Q: The target is a Dabb family protein from Enterobacterales: MRYIQEYCNTATYFLSYLGRIRFQEPCMIRHILLLKFTSDIKEQQLAAIKEAFIFIQHQIKGIFSVEWGNNISSENKNKGFTHAVTITFYDHKTLSNYLSHPAHNKLKELILDSVEDIIVFDYEVA

The starting nanobody, numbered sequentially, is: EVQLVESGGGLVQAGGSLRLSCVASGITSGIYLNAWYRQPPGNERDWVATIDEYVAAYADSVKGRFTVSRDNAKNTLYLQMNSLEPEDTATYYCWDIIRNIWGQGTLVTVSS

Predicted structure:
Amino acid sequence: MRYIQEYCNTATYFLSYLGRIRFQEPCMIRHILLLKFTSDIKEQQLAAIKEAFIFIQHQIKGIFSVEWGNNISSENKNKGFTHAVTITFYDHKTLSNYLSHPAHNKLKELILDSVEDIIVFDYEVA
Amino acid sequence: EVQLVESGGGLVQAGGSLRLSCVASGITSGIYLNAWYRQPPGNERDWVATIDEYVAAYADSVKGRFTVSRDNAKNTLYLQMNSLEPEDTATYYCWDIIRNIWGQGTLVTVSS
């Protein structure tokens, strides 16, 4: 018999299972992109890429937020990655829909010639 | 080389309508992400609407009054502005986000 436990902070559990815990609501997902741009990128191109990322929240249901930021750390440990995009999804399903969505493919095309490297890191928000 | 030219601005009374056009010259493409921005006198440039092949999105202040659309055959972006208010007075700019090109703007003045 399993204990009733909280899932993703405020998740509601079904009590109808002997020894089972049912997850009623999965955790939000943080989808983090660290971007290393080519050395010839212009400020105006960065602005366009930023706006395209911000616009995605209007194109895809289930996006909680989109955040864009430049590195402000003085520790010299960014390894050439100068910008970050954080997209927060309500659940795994909405992340999966995003990854296969035509708007995501368009974003990839937009940045293709400007981006030298990307680090992608996804995690569940506790 | 792509250039954007806005037109259709002018003086209109409150409650009136205008249709702005933004014609793109040069290379045509099936992929687009286009926006309208506006700059009220003495203020910063504000987002109005954005459109791509799938959806359009609007600033809260213009929802239900403005409609963005695109004629792909003519490489022309439109902004239909209805129920205009004095607060809509601004220079309106189109932006081709994919190509990172702005137009020079067209002035809209809404008189009370």
């Amino acid at each position: 018999m399993r204990y009733i436990q909280e899932y993703c902070n405020t998740a509601t559990y079904f009590l109808s299972y002997l020894g089972r815990i049912r997850f009623q609501e999965p955790c939000m997902i943080r989808h983090i992109l660290l971007l290393k741009f080519t050395s010839d990128i212009k400020e105006q191109q960065l602005a366009a890429i930023k706006e395209a990322f911000i616009f995605i929240q209007h194109q895809i249901k289930g996006i909680f937020s989109v955040e864009w930021g430049n590195n402000i750390s003085s520790e010299n440990k960014n390894k050439g990655f100068t910008h970050a995009v954080t997209i927060t999804f309500y659940d795994h399903k909405t992340l999966s829909n995003y990854l296969s969505h035509p708007a995501h493919n368009k974003l990839k095309e937009l940045i293709l010639d400007s981006v030298e490297d990307i680090i992608v890191f996804d995690y569940e928000v506790a | 080389e792509v250039q954007l030219v806005e037109s259709g601005g002018g003086l209109v009374q409150a409650g009136g309508s205008l249709r702005l056009s933004c014609v793109a010259s040069g290379i045509t493409s099936g992929i687009y992400l286009n926006a309208w921005y506006r700059q009220p006198p003495g203020n910063e440039r504000d987002w109005v609407a954005t459109i791509d092949e799938y959806v359009a999105a609007y600033a809260d202040s213009v929802k239900g009054r403005f409609t963005v659309s695109r004629d792909n055959a003519k490489n022309t972006l439109y902004l239909q502005m209805n129920s205009l208010e004095p607060e809509d007075t601004a220079t309106y700019y189109c932006w081709d986000i994919i190509r990172n090109i702005w137009g020079q703007g067209t002035l809209v003045t809404v008189s009370s």

A: All structures and binding effects here come from computed models of the complex, not from measurements.

Q: Is predicted binding worse or better with Y32F, T50S and I97L together?

A: Worse, so the starting design remains the incumbent. There, the backbone of binder Y32 hydrogen-bonds to target K106, while binder T50 and I97 rest against target F55 and A48, respectively. The mutations look conservative, but the variant cannot be placed reliably on the target, and no single one can be blamed.

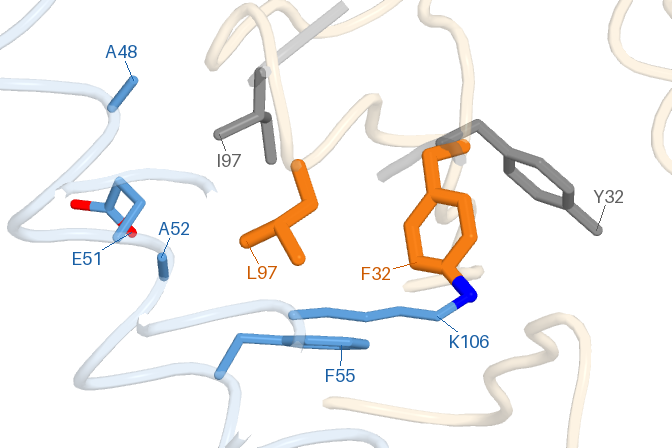
I97L and Y32F near target A48, E51, A52, F55 and K106, with old side chains gray, new ones orange and target residues blue. Throughout, dashed lines are the polar contacts of just the one model drawn; the discussion ignores those that don't recur across predictions.

Q: Does a variant with L33F, D52R and I98V retain, exceed or fall short of the incumbent's predicted binding?

A: It falls short. In the incumbent, L33 lies against target A52 and F55, and I98 grazes target K106 and L110. Binder D52 touches target F55, hydrogen-bonds to Q59 and forms a salt bridge with K106. Arginine could repel that lysine, but with simultaneous mutations and no dependable pose, this is only an inference.

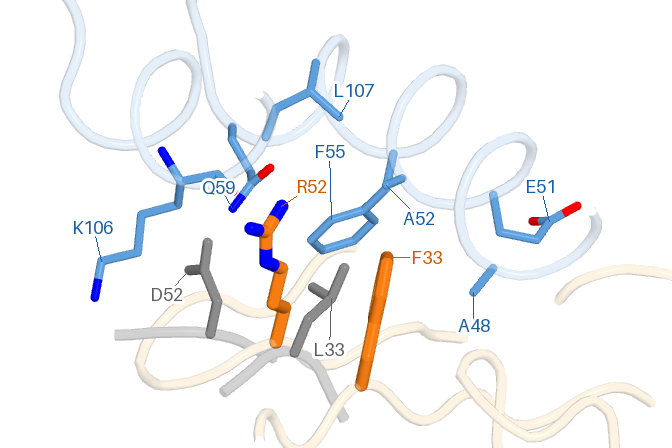
D52R and L33F, with target residues including A52, F55, Q59 and K106.

Q: Can a variant with T50W, D52A and N100I out-bind the incumbent in the models?

A: No, it is predicted to bind worse, and its placement is uncertain. Tryptophan adds bulk where binder T50 meets target F55, and alanine cannot make D52's polar links to target Q59 and K106. Isoleucine likewise lacks the amide of binder N100, which hydrogen-bonds to the backbone of target Q44. Any of these could matter.

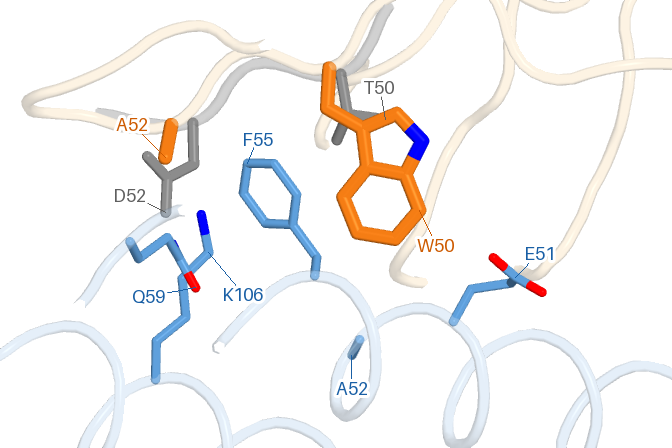
D52A and T50W laid onto the incumbent's pose, near target E51, A52, F55, Q59 and K106.

Q: In what direction, if any, would I98M move predicted binding?

A: Upward, and this variant becomes the incumbent. At this CDR3 position, isoleucine only brushes target K106 and L110, whereas methionine settles against K106. Its longer, more flexible side chain probably reaches the lysine's hydrocarbon stem more easily.

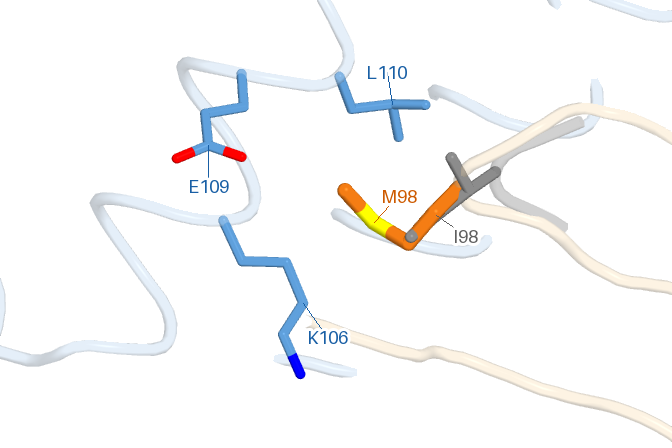
I98M beside target K106, E109 and L110.

Q: In short, what is the expected effect of I31L, E53T and Y54W on binding?

A: They are expected to diminish it greatly. Binder I31 leans on target K106, binder E53 forms a salt bridge with the same lysine, and binder Y54 skims target P102. Threonine gives up the charge for that bridge, which may contribute, but the variant has no trustworthy pose to show it.

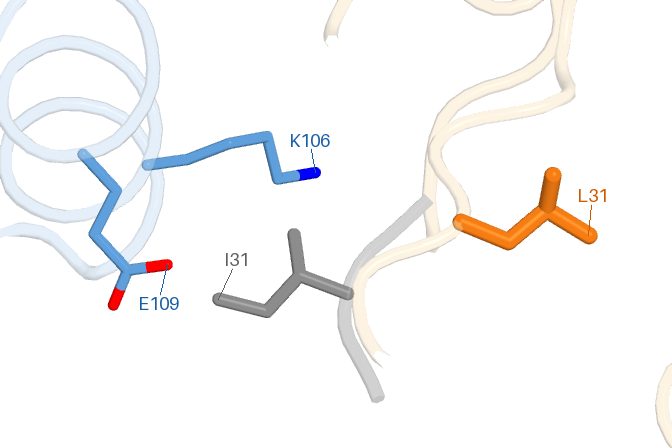
I31L superimposed on the incumbent's pose, near target K106 and E109.

Q: Is modelled binding worse or better with T50E, Y54D and V55I?

A: Far worse, with no reliable placement. In the incumbent's CDR2, T50 touches target F55 and hydrogen-bonds to E51, Y54 just reaches target P102, and V55 contacts target F55, H58 and Q59. A new glutamate beside target E51 could bring like charges together, though its effect is not separated from the others.

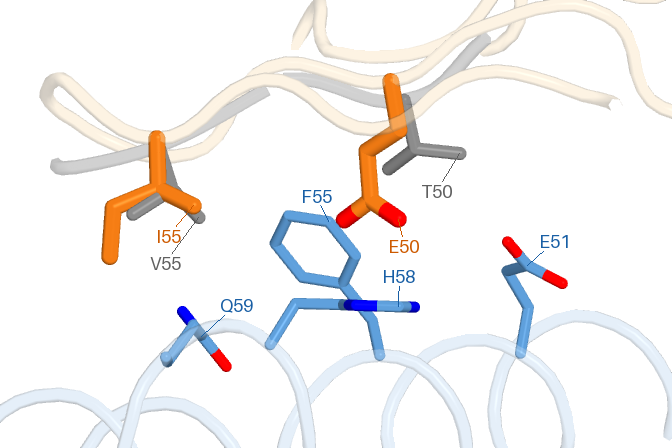
T50E and V55I laid onto the incumbent's pose, near target E51, F55, H58 and Q59.

Q: Does the N34M variant retain, exceed or fall short of the incumbent's predicted binding?

A: It exceeds it by a wide margin, so N34M joins I98M in the incumbent. Neither asparagine nor methionine at this CDR1 position keeps contact with the target, so direct contacts do not explain the gain.

The neighbors do change. Binder Y32 trades its backbone hydrogen bond to target K106 for packing against that lysine and a hydrogen bond to target Q59. Binder I31 loses its contact with K106, and binder D52 its salt bridge. Methionine may alter the nanobody's internal packing and so reposition the loop.

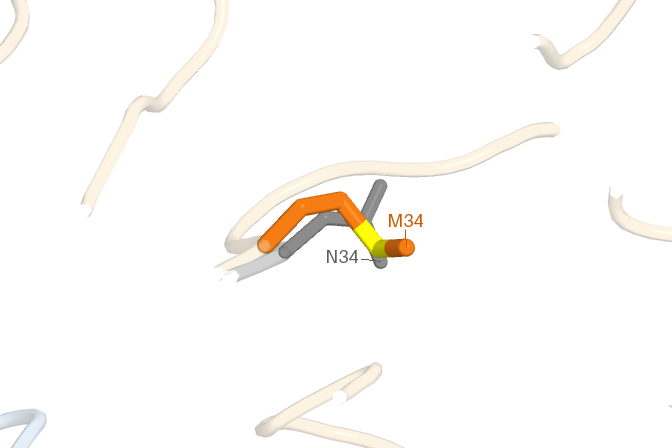
N34M, with no target residue close enough to draw.

Q: Can the Y32D variant out-bind the incumbent in the predictions?

A: No, it falls short. Aspartate stays against target K106 and adds a salt bridge to it, but the tyrosine's hydrogen bond to target Q59 disappears. The new charge pair apparently does not repay that loss, perhaps because water competes well for exposed charges.

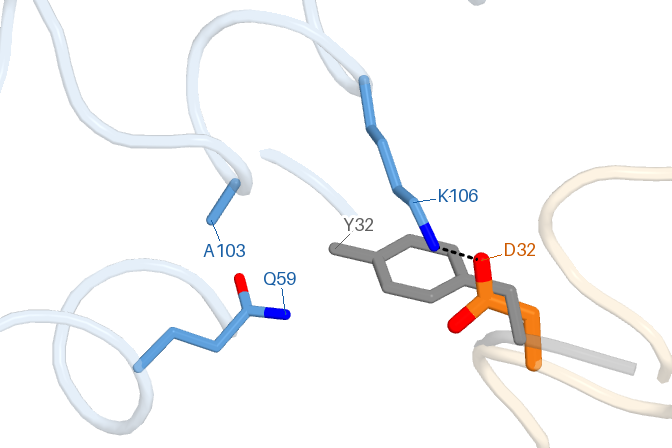
Y32D near target Q59, A103 and K106.

Q: Which way, if any, would V55I, A56T and M98I move computed binding?

A: Sharply downward. Binder V55 sits against target F55 and H58, binder A56 grazes target F55, and binder M98 now packs against both target K106 and L110. The variant's pose is unresolved. Restoring isoleucine at 98 undoes an earlier gain, but the bulkier CDR2 residues may also cost something.

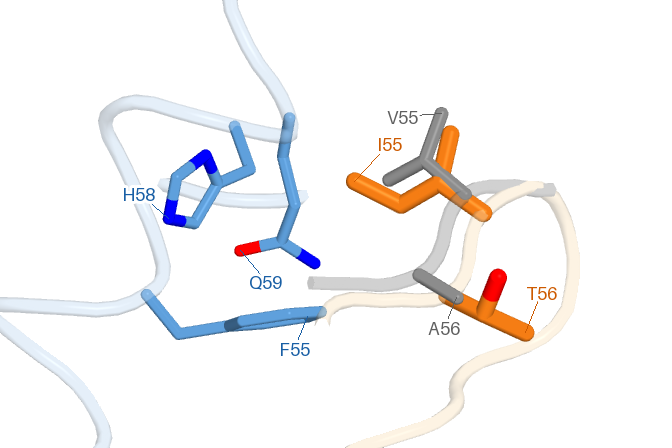
V55I and A56T near target F55, H58 and Q59.

Q: What effect on binding is expected from Y32W, Y54E and A56S?

A: A large decrease is expected. Tryptophan keeps the contact with target K106 but loses the hydrogen bond to target Q59. Binder position 54 has no lasting target contact before or after, and position 56 still only brushes target F55. That makes Y32W the likeliest cause, though it is not isolated here.

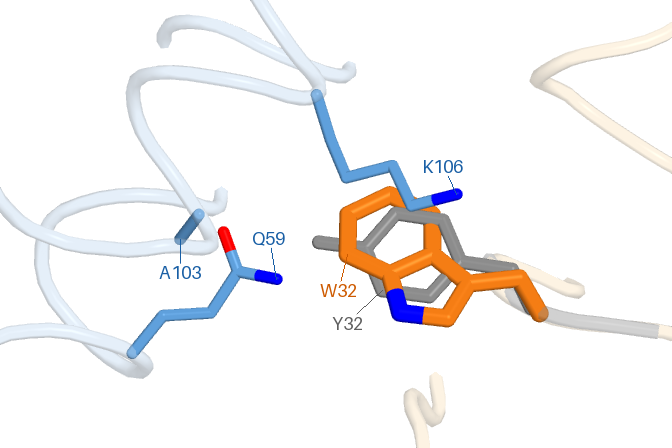
Y32W beside target Q59, A103 and K106.

Q: Is predicted binding worse or better with D52L alone?

A: Far worse. Binder D52 lies against target F55 and Q59 and hydrogen-bonds to the latter. Leucine is similarly branched, but its side chain cannot hydrogen-bond, and the variant finds no convincing pose. Since the incumbent already lacks the D52 salt bridge to target K106, the polar link to Q59 is a plausible reason.

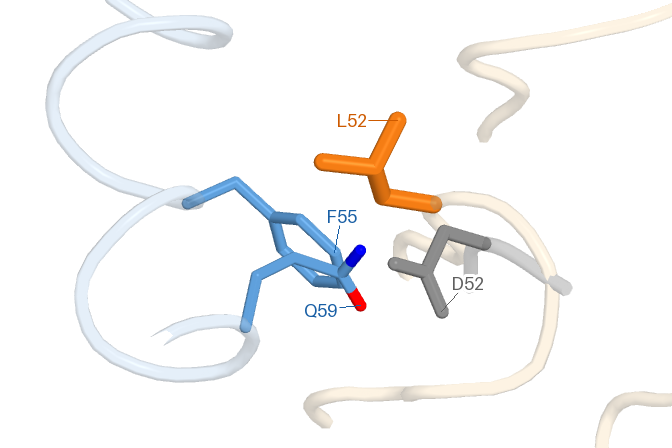
D52L beside target F55 and Q59.

Q: Does a variant with T50V, I51T and D52E retain, exceed or fall short of the incumbent's modelled binding?

A: It falls far short. Binder position 50 still meets target F55, and binder position 51 still scarcely reaches it. The new glutamate keeps contact with target F55 and Q59 but loses the hydrogen bond. This suggests that aspartate's shorter reach matters beyond its charge, although the other mutations may share the blame.

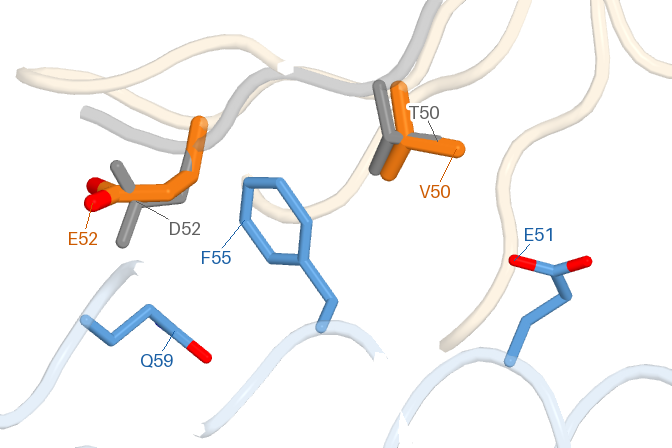
D52E and T50V near target E51, F55 and Q59.

Q: Can the Y32H variant be expected to out-bind the incumbent?

A: No, its predicted binding is weaker. Histidine makes only glancing contact with target K106 and no hydrogen bond to target Q59. It is aromatic and polar, like tyrosine, but seems too short to engage both partners.

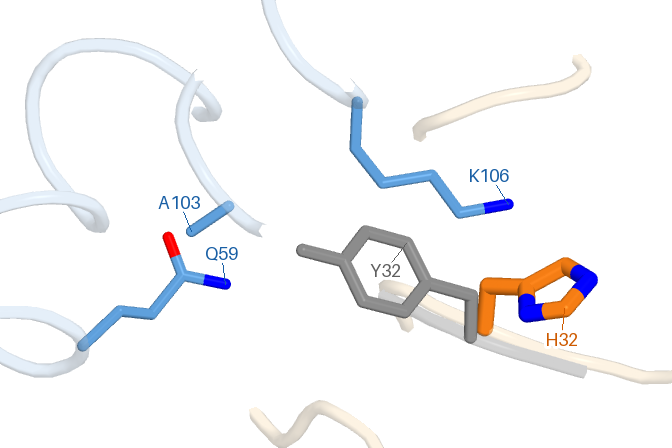
Y32H with target Q59, A103 and K106.

Q: In what direction, if any, would Y32L move predicted binding?

A: Steeply downward. Leucine loses the hydrogen bond to target Q59 and most of the contact with target K106. Binder E53 gains a salt bridge to that lysine, but again an added charge pair does not appear to replace the tyrosine's ring and hydroxyl.

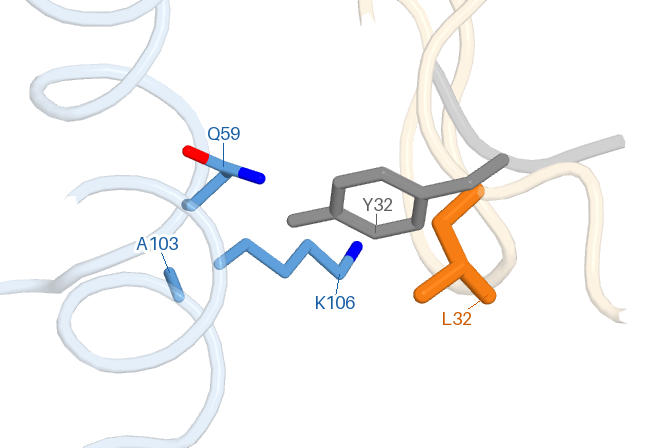
Y32L near target Q59, A103 and K106.

Q: Briefly, what is I97F expected to do to binding?

A: It is expected to weaken it greatly. Binder I97, in CDR3, fits against A48 on a target helix. Alanine's small side chain allows a close approach, which may leave no room for a rigid phenyl ring. The variant cannot be placed with confidence, so crowding remains an inference.

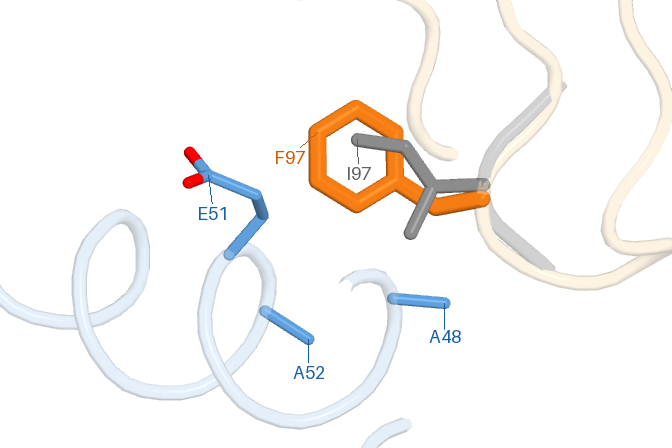
I97F overlaid on the incumbent's pose, near target A48, E51 and A52.

Q: Is predicted binding worse or better with I31L, Y54E and M98Y?

A: Better, and all three enter the incumbent. Binder Y98 keeps methionine's contacts with target K106 and L110, reaches target A52, and hydrogen-bonds to the backbone of target L107. Binder positions 31 and 54 have no persistent target contact before or after. The tyrosine's broad ring and polar tip offer the simplest explanation, but no variant isolates M98Y.

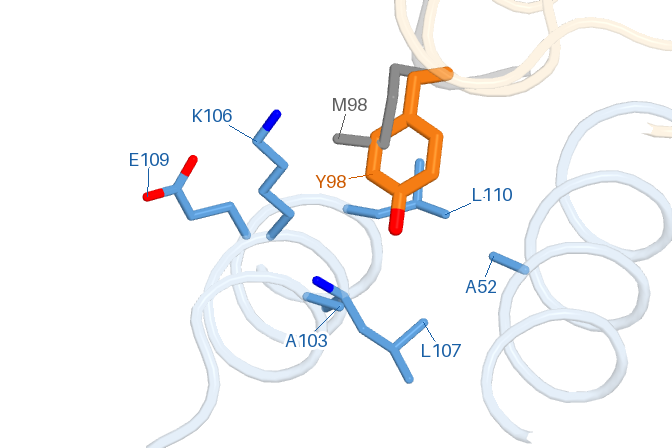
M98Y among target A52, A103, K106, L107, E109 and L110.

Q: Which design ranks best overall?

A: The one carrying I31L, N34M, Y54E and I98Y relative to the start. Its predicted binding is far better than the starting design's, and its interface is modelled with confidence.

Its sequence is: EVQLVESGGGLVQAGGSLRLSCVASGITSGLYLMAWYRQPPGNERDWVATIDEEVAAYADSVKGRFTVSRDNAKNTLYLQMNSLEPEDTATYYCWDIYRNIWGQGTLVTVSS

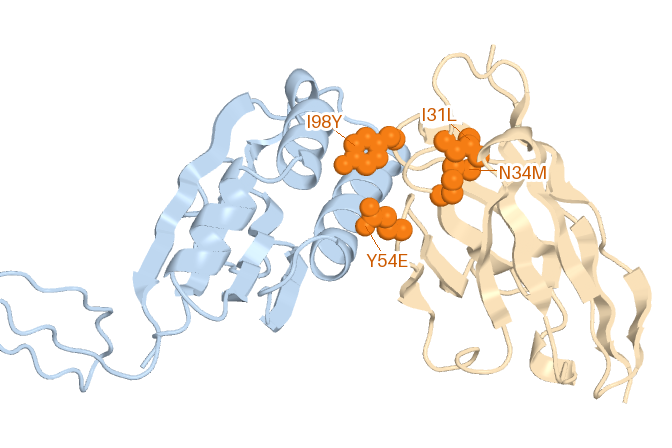
The whole final complex, with the target pale blue, the binder pale orange and side chains that differ from the start as orange spheres.

Q: What does this target want from a binder?

A: The predictions favor close packing on its helices, with well-placed hydrogen bonds. Target F55 is a hub, surrounded by binder L33, T50, D52, V55 and A57, with the last two also meeting target H58. Binder W95 and I97 cover the patch around target A48 and E51. Binder Y37 hydrogen-bonds to target E51, and binder N100 to target Q45. Several of these positions are never varied alone, so their preferences remain open.

The clearest preferences are tyrosine at binder 32 and aspartate at binder 52, both hydrogen-bonding to target Q59, isoleucine over phenylalanine at 97, and methionine at 34, which seems to act indirectly. Binder position 98 appears to want a side chain long enough to pack against target K106 and L110, such as methionine or, in the best combination, tyrosine.

The predictions argue against giving up either hydrogen bond to target Q59, and a salt bridge to target K106 is no substitute for binder Y32. Every combination that alters the binder residues around target F55 also fares worse, so the models favor keeping those compact side chains.